Q: The target is dihydroneopterin aldolase from Pseudomonadota: MDIIFLREVRADTVIGVYDWERKAAQTIEIDLEIGIPSDTPCHSDDIGDTIHYGVVVERLRQSLEEQHFLLLEALAEHIAQMVREEFGAPWVRVAVTKLGILPGVKRVGVQIERGHRPN

The starting minibinder is: GPVTLAEAERRFPDNNFVLNFAKIAQQDGVDITEDDVLAFKEAWERNGDPDEVFSEFREKFKQ

Computed backbone of the complex, before any changes:
């Protein structure tokens, strides 16, 4: 039900199948929605009862420096898996966007959803 | 004068094809001008094959 959202997170990574994409990192945008397991943090005011979004961003950027992908779909899956497994998120929505890589198209990306969204 | 990566980032925000041209020129130790960057961008916008455009401009800078 309750979610943490991160919008327009910038990260540098090598992504794509084109030769020019393999030769240097590009900046991508990530949008992330993370389900909170319960409404406990709304009442406890305790960071131990929620997901630490600052640590999520740190881990996200670190992981994309350490591992590179050919496909946006695989990169998005990696992010979803990391957030669900490392942070215990029951549900995530991940969008990953390339910027300025097609003539006449400013943004192109994939969006995935993983886990069970509470009612 | 030469266009640095930082200058390219200010002039062409969110254009990763152009920015990667500048990044790779920097990696290769090659100075590029504003005219080079604009010609590269224009060639890509007209031709649509990114690897061919990239390869042709990189050949220009071989020593």
């Amino acid at each position: 039900m309750d979610i943490i959202f991160l919008r327009e997170v910038r990260a540098d990574t090598v992504i794509g199948v084109y030769d020019w994409e393999r030769k240097a990192a590009q900046t991508i945008e990530i949008d992330l929605e993370i389900g909170i397991p319960s409404d406990t943090p709304c009442h406890s005011d305790d960071i131990g009862d929620t997901i630490h979004y600052g640590v999520v961003v740190e881990r996200l950027r670190q992981s994309l420096e350490e591992q590179h992908f050919l496909l946006l779909e695989a990169l998005a899956e990696h992010i979803a898996q990391m957030v669900r497994e490392e942070f215990g998120a029951p549900w995530v929505r991940v969008a990953v966007t390339k910027l300025g890589i097609l003539p006449g198209v400013k943004r192109v990306g994939v969006q995935i959803e993983r886990g069970h969204r509470p009612n | 004068g030469p266009v640095t990566l930082a200058e390219a980032e200010r002039r062409f925000p969110d254009n990763n094809f152009v920015l990667n041209f500048a990044k790779i020129a920097q990696q290769d130790g090659v100075d590029i001008t504003e005219d080079d960057v604009l010609a590269f961008k224009e060639a890509w916008e007209r031709n649509g094959d990114p690897d061919e455009v990239f390869s042709e401009f990189r050949e220009k800078f071989k020593q």

A: All structures and binding effects here are computed from a model of the interface, not measured.

Q: What is your verdict on the binder's aspartate 51 to glutamine: a help, a hindrance or neither?

A: Neither, by prediction. Asp51, in helix 4, rests against the target's Tyr18 and Asp19 and hydrogen-bonds to the backbone of Asp19 and Trp20. Glutamine keeps only the Tyr18 contact. A new hydrogen bond from binder Gln27 to the backbone of target Lys23 may compensate. The starting design remains the current lead.

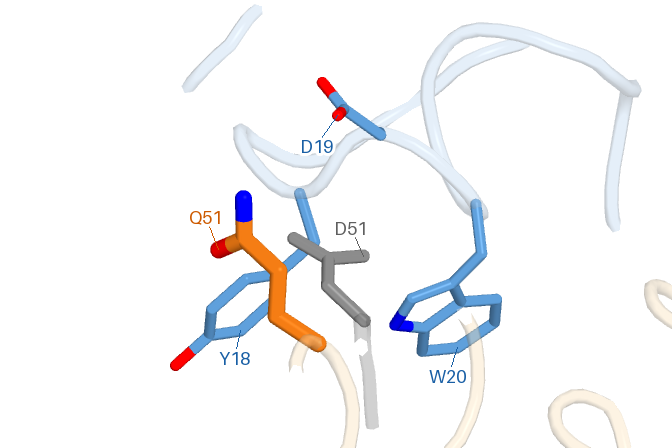
Aspartate 51 to glutamine near target Tyr18, Asp19 and Trp20, with the old side chain gray, the new one orange and target residues blue. Only one of the repeated predictions is pictured each time, with dashes for its possible hydrogen bonds; the description keeps to bonds found in a majority of the models.

Q: Does aspartate 14 to methionine do anything to binding?

A: Yes, it is predicted to weaken it. Asp14 sits in a binder loop and forms a salt bridge with the target's Arg10. Methionine still touches Leu99 and keeps the backbone hydrogen bond with Gly100, but can only lie against Arg10. Losing that polar pairing probably outweighs a new hydrogen bond from binder Asn16 to target Gln26. Asp14 stays.

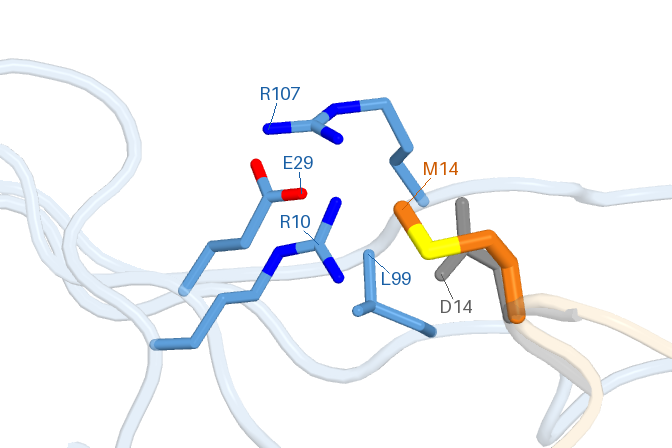
Aspartate 14 to methionine, with target Arg10, Glu29, Leu99 and Arg107.

Q: I only have budget for mutants that improve binding. Does isoleucine 24 to valine qualify?

A: It qualifies; predicted binding goes up. Ile24, in helix 2, packs against the target's Lys23 and Ala24, whereas valine merely grazes Lys23. Less contact is no obvious reason for a gain, though the shorter branched side chain may fit more comfortably. This mutant becomes the current lead.

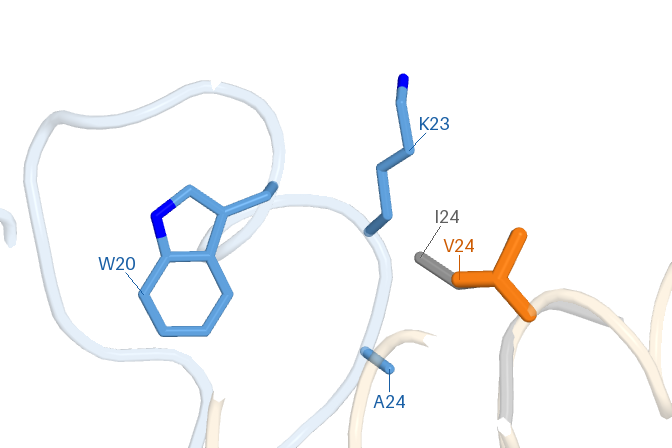
Isoleucine 24 to valine, with target Trp20, Lys23 and Ala24.

Q: With Val24 in place, does aspartate 51 to glutamine help or hinder?

A: It is a large hindrance in the model. Glutamine removes a like-charge pairing with target Asp19 but loses the hydrogen bond to the Trp20 backbone. Binder Gln27 again bonds to target Lys23, yet binder Asn20 loses its bond to target Ala24 and binder Pro50 leaves Tyr18. The longer side chain may unsettle its neighbours in this background. Asp51 stays.

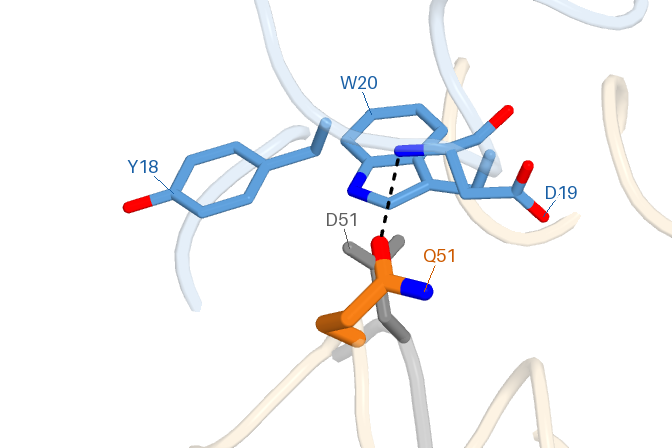
Aspartate 51 to glutamine in the Val24 design, with target Tyr18, Asp19 and Trp20.

Q: Does tryptophan 44 to valine have any effect?

A: Yes, it sharply weakens predicted binding. Trp44, in helix 3, covers the target loop of Gly100, Ile101, Leu102 and Pro103. With valine, the model cannot place the binder reliably, so there are no new contacts to describe. Valine is presumably too small to cover this nonpolar stretch, and Trp44 is kept.

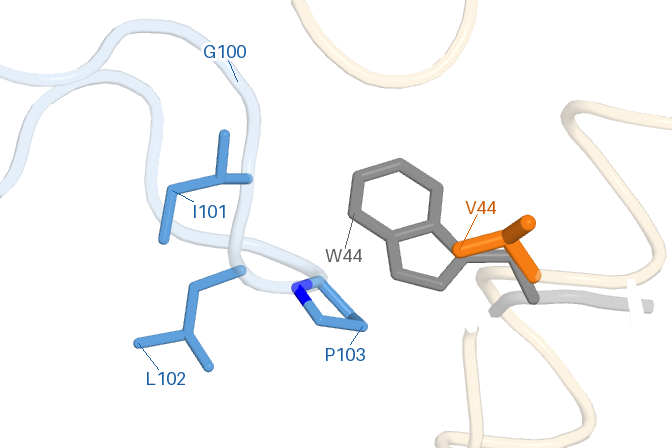
Tryptophan 44 to valine, with the target loop from Gly100 to Pro103.

Q: Would asparagine 20 to valine earn a place in my budget?

A: It would; computed binding improves. The binder's Asn20, in helix 2, lies against the target's Trp20 and hydrogen-bonds to the backbone of target Ala24. Valine gives up that bond and keeps the ring contact, while binder Asp14 slips off Leu99. A nonpolar side chain probably suits the tryptophan ring better than an amide does. Val20 joins Val24 in the current lead.

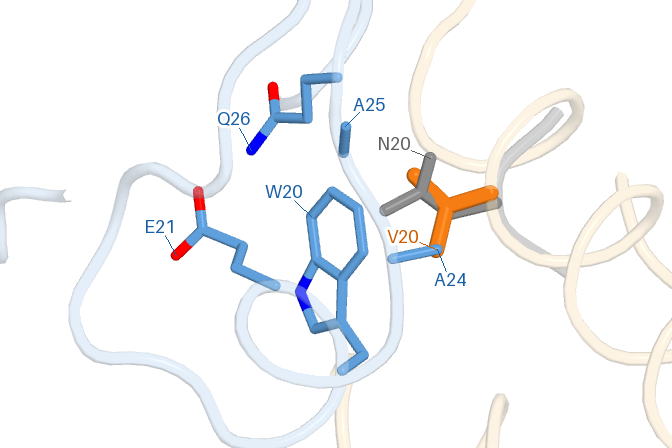
Asparagine 20 to valine, with target Trp20, Glu21, Ala24, Ala25 and Gln26.

Q: How do you judge asparagine 15 to leucine?

A: A help, according to the prediction. Asn15, in the loop before helix 2, only brushes the target's Leu99 and Gly100. Leucine settles against Gly100, and binder Asp14 regains its contact with Leu99. The loop may sit better with a less polar residue here. Leu15 is carried into the current lead.

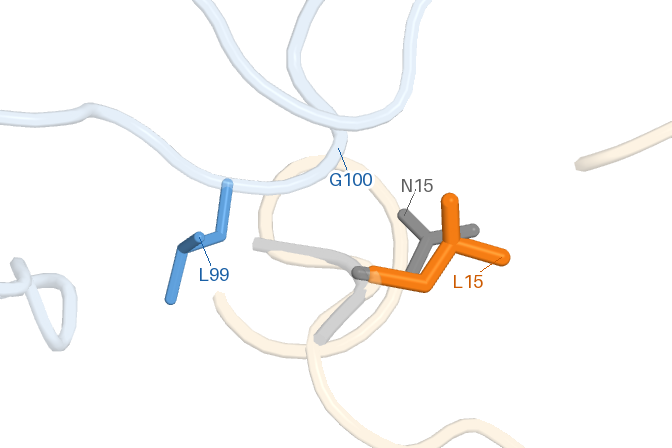
Asparagine 15 to leucine, with target Leu99 and Gly100.

Q: Does phenylalanine 17 to tryptophan change binding at all?

A: Yes, the model has it falling steeply. Phe17, in helix 2, packs against the target's Trp20, and its backbone hydrogen-bonds with that of Gly100. Tryptophan keeps both, so the contacts do not explain the loss. The larger ring may be hard to accommodate. Phe17 stays.

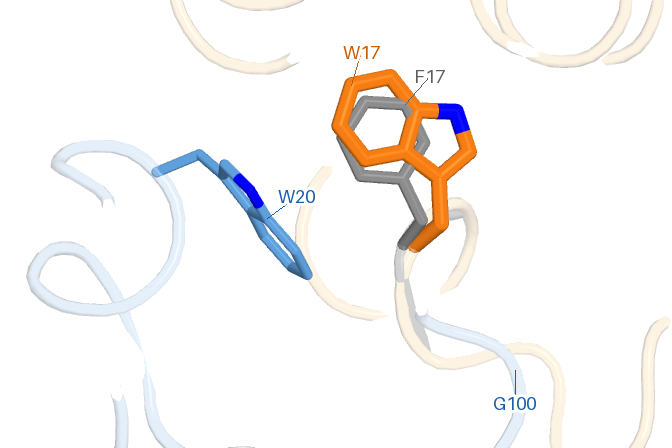
Phenylalanine 17 to tryptophan, with target Trp20 and Gly100.

Q: Is aspartate 14 to glutamate worth paying for?

A: No; predicted binding is flat. Glutamate preserves the salt bridge with target Arg10, the Leu99 contact and the backbone bond with Gly100. Like aspartate, it also lies near the similarly charged Glu29 of the target. The site seems to tolerate the extra length without rewarding it, so the current lead keeps Asp14.

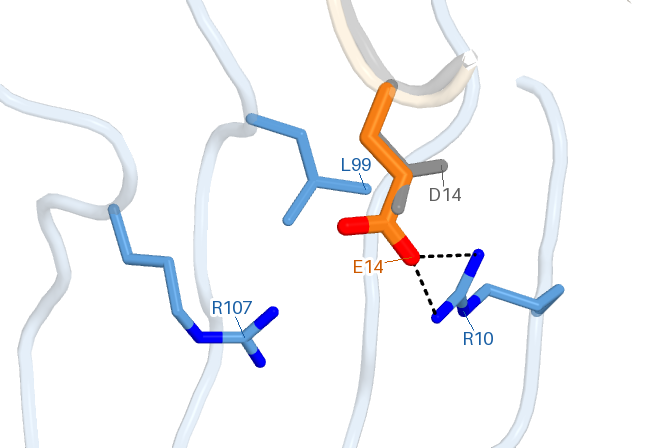
Aspartate 14 to glutamate, with target Arg10, Leu99 and Arg107.

Q: Is leucine 15 to threonine a help, a hindrance or neither?

A: Neither, really, in the model. Threonine trades leucine's packing against target Gly100 for a light touch on Leu99 and Gly100, much as asparagine has. That packing therefore seems inessential, and the contacts leave leucine's advantage over asparagine unexplained. Leu15 stays.

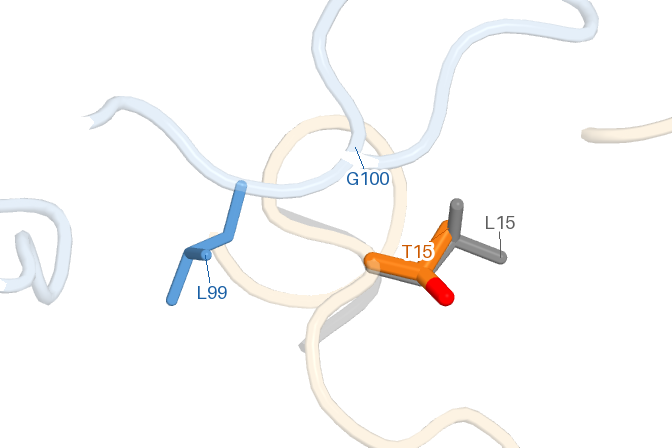
Leucine 15 to threonine, with target Leu99 and Gly100.

Q: Does phenylalanine 54 to leucine make a difference?

A: Yes, it greatly weakens predicted binding. Phe54, in helix 4, lies against the target's Trp20 and Lys23. Leucine reaches both, although binder Val20 loses a contact it has with target Gln26. A broad aromatic ring probably fills the space beside Trp20 better than a smaller, branched side chain. Phe54 is retained.

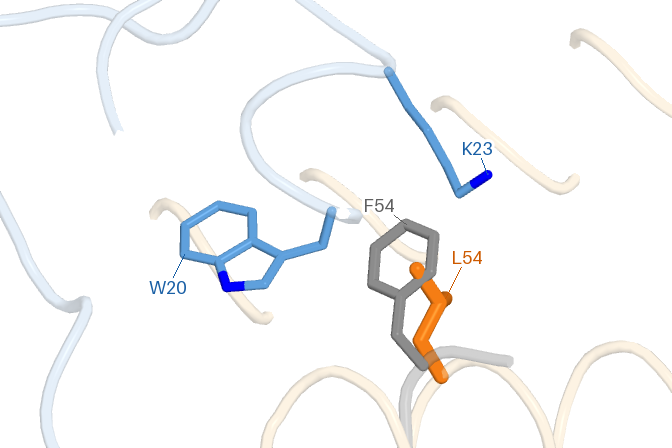
Phenylalanine 54 to leucine, with target Trp20 and Lys23.

Q: Does tryptophan 44 to leucine qualify for the budget?

A: It doesn't; computed binding drops a long way. Where tryptophan spans the target loop from Gly100 to Pro103, leucine just grazes Pro103. Together with the valine mutant, this suggests that being hydrophobic is not enough here and that the ring's breadth matters. Trp44 stays.

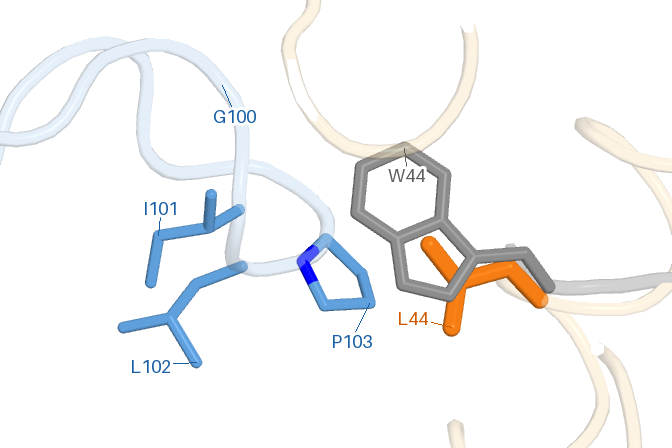
Tryptophan 44 to leucine, with target Gly100, Ile101, Leu102 and Pro103.

Q: What is your verdict on glutamine 27 to leucine?

A: Neither help nor hindrance is predicted. Gln27, in helix 2, makes only glancing contact with the target's Lys23 and Ala24, and leucine only with Lys23. At this edge of the interface, a nonpolar side chain apparently finds little to bury itself against. The current lead is unchanged.

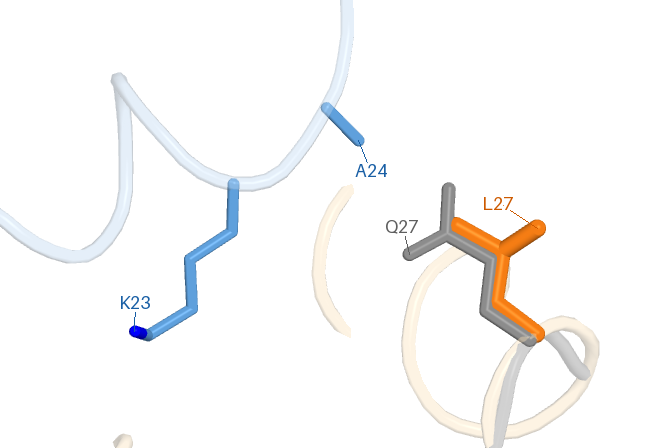
Glutamine 27 to leucine, with target Lys23 and Ala24.

Q: Does valine 24 to arginine affect binding?

A: Yes, it is expected to weaken it severely. Valine now packs against the target's Lys23. Arginine touches that residue and target Ala24, but brings a positive charge close to the lysine's own. Binder Val20, Lys23 and Asp51 also lose their packing on target Gln26, Ala24 and Tyr18, respectively. Repulsion and bulk probably both disturb the fit. Val24 stays.

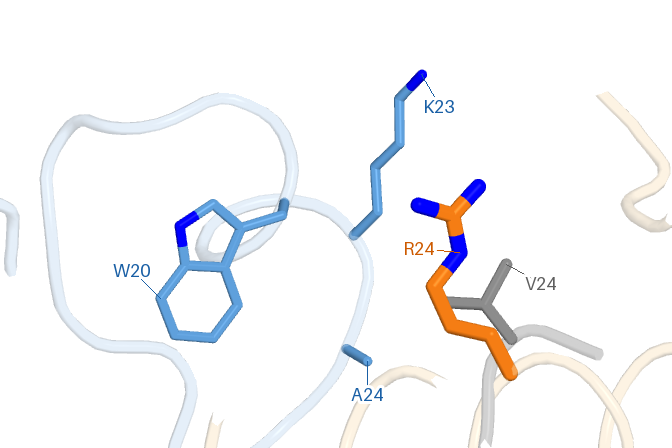
Valine 24 to arginine, with target Trp20, Lys23 and Ala24.

Q: Should I spend anything on glutamate 45 to lysine?

A: No; modelled binding stays level. Position 45, in helix 3, hardly reaches the target's Pro103 with either side chain, and binder Val24 loses its packing on target Lys23 at no evident cost. Reversing the charge probably matters little because neither residue has a charged target partner. Glu45 is kept.

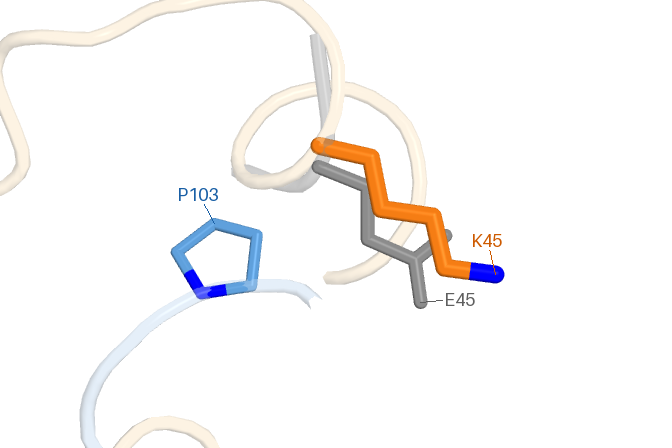
Glutamate 45 to lysine, with target Pro103.

Q: Now that the current lead has Leu15, Val20 and Val24, how do you rate aspartate 51 to glutamine?

A: A hindrance, by prediction. Glutamine keeps the hydrogen bonds to the backbone of target Asp19 and Trp20 but leaves Tyr18. Binder Pro50 comes away from Tyr18 and Trp20, and binder Val20 from Gln26, while binder Arg58 gains contact with target Lys23. The shorter aspartate may seat helix 4 better, though its advantage depends on the background. Asp51 stays.

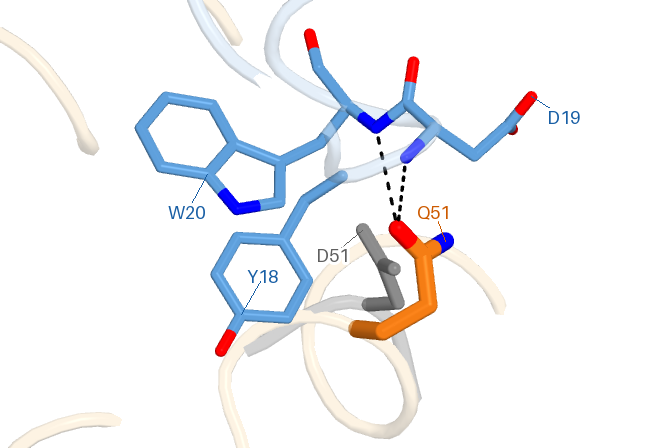
Aspartate 51 to glutamine in the Leu15, Val20 and Val24 design, with target Tyr18, Asp19 and Trp20.

Q: Does aspartate 14 to asparagine do anything?

A: Not really; it is predicted to be neutral. The salt bridge with target Arg10 becomes a hydrogen bond, the like-charge pairing with Glu29 disappears, and the Leu99 and Gly100 contacts persist. Binder Val24 loses its packing on target Lys23. Since glutamate and asparagine hold level while methionine falls, Arg10 seems to want a polar partner, charged or not. Asp14 remains.

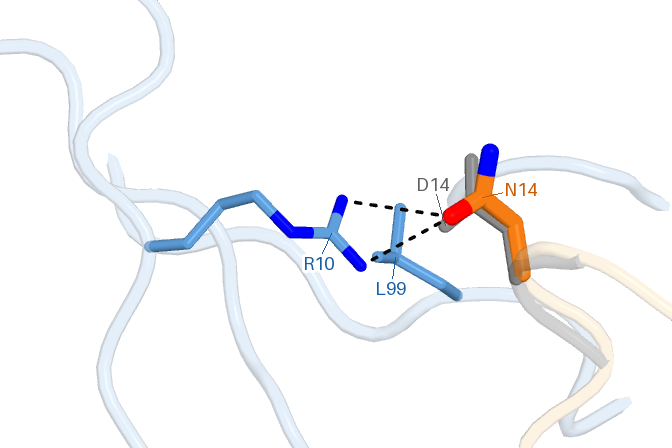
Aspartate 14 to asparagine, with target Arg10 and Leu99.

Q: Can my budget justify phenylalanine 17 to tyrosine?

A: It can't; predicted binding falls sharply. Tyrosine keeps the target Trp20 contact and the Gly100 backbone bond, and adds packing on Gly100. But binder Leu15 leaves Gly100, and binder Trp44 gains contact with Trp20 while losing Ile101 and Leu102. The added hydroxyl may crowd Trp44 out of position. As with tryptophan, a side chain larger than phenylalanine seems to fit poorly, so Phe17 stays.

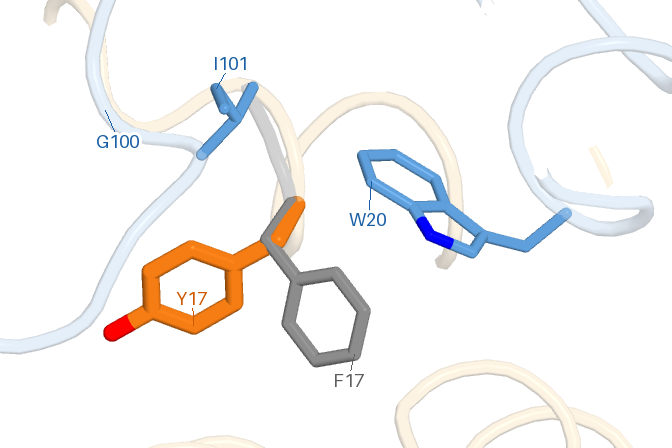
Phenylalanine 17 to tyrosine, with target Trp20, Gly100 and Ile101.

Q: Does valine 24 to alanine help, hinder or do neither?

A: It hinders, in the model. Valine rests against the target's Lys23, whereas alanine makes no lasting contact with the target. With isoleucine and arginine also doing less well than valine, an intermediate size appears to suit this position. Val24 is kept.

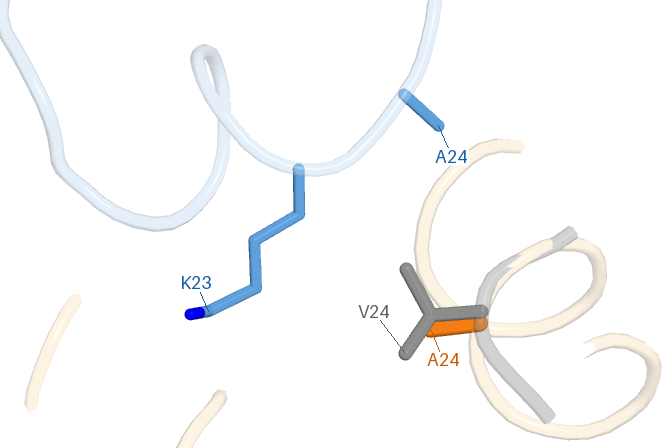
Valine 24 to alanine, with target Lys23 and Ala24.

Q: Which design comes out best overall?

A: The current lead, which carries asparagine 15 to leucine, asparagine 20 to valine and isoleucine 24 to valine. It is predicted to bind far better than the starting design, and its interface is modelled with confidence. Its sequence is: GPVTLAEAERRFPDLNFVLVFAKVAQQDGVDITEDDVLAFKEAWERNGDPDEVFSEFREKFKQ

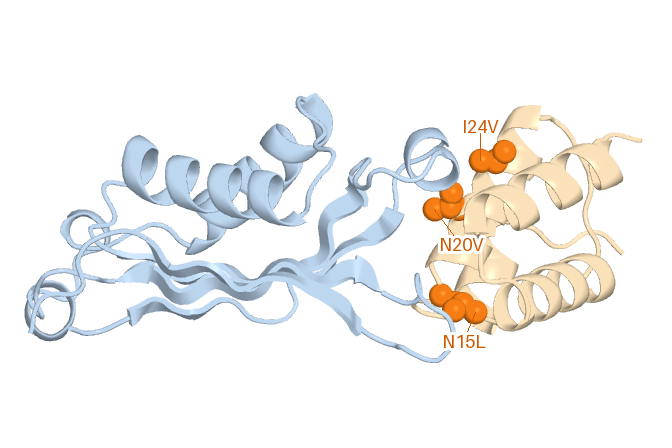
The whole final complex, with the target pale blue, the binder pale orange and the side chains that differ from the start as orange spheres.

Q: What does this target want from a binder?

A: The predictions favor nonpolar cover for two patches. Around the target's Trp20, they favor phenylalanine at binder positions 17 and 54 and valine at 20. Over the target loop from Gly100 to Pro103, they favor tryptophan at 44. Beside the target's Lys23, valine is the best of the residues tried at 24.

Polar contacts frame these patches. Binder position 14 does best with a polar partner for target Arg10, whether aspartate, glutamate or asparagine. Binder Asp51 hydrogen-bonds to the backbone of target Asp19 and Trp20, and glutamine never improves on it. Binder Asn16 bonds to the backbone of target Thr27, Leu99 and Gly100, though no mutant tests its importance. At binder position 15, leucine and threonine serve about equally, while 27 and 45 are indifferent to the mutations tried.

The predictions argue against shrinking the aromatic side chains at 44 or 54, enlarging the one at 17, putting methionine at 14, and either trimming 24 to alanine or giving it a long, positive side chain beside the target's Lys23.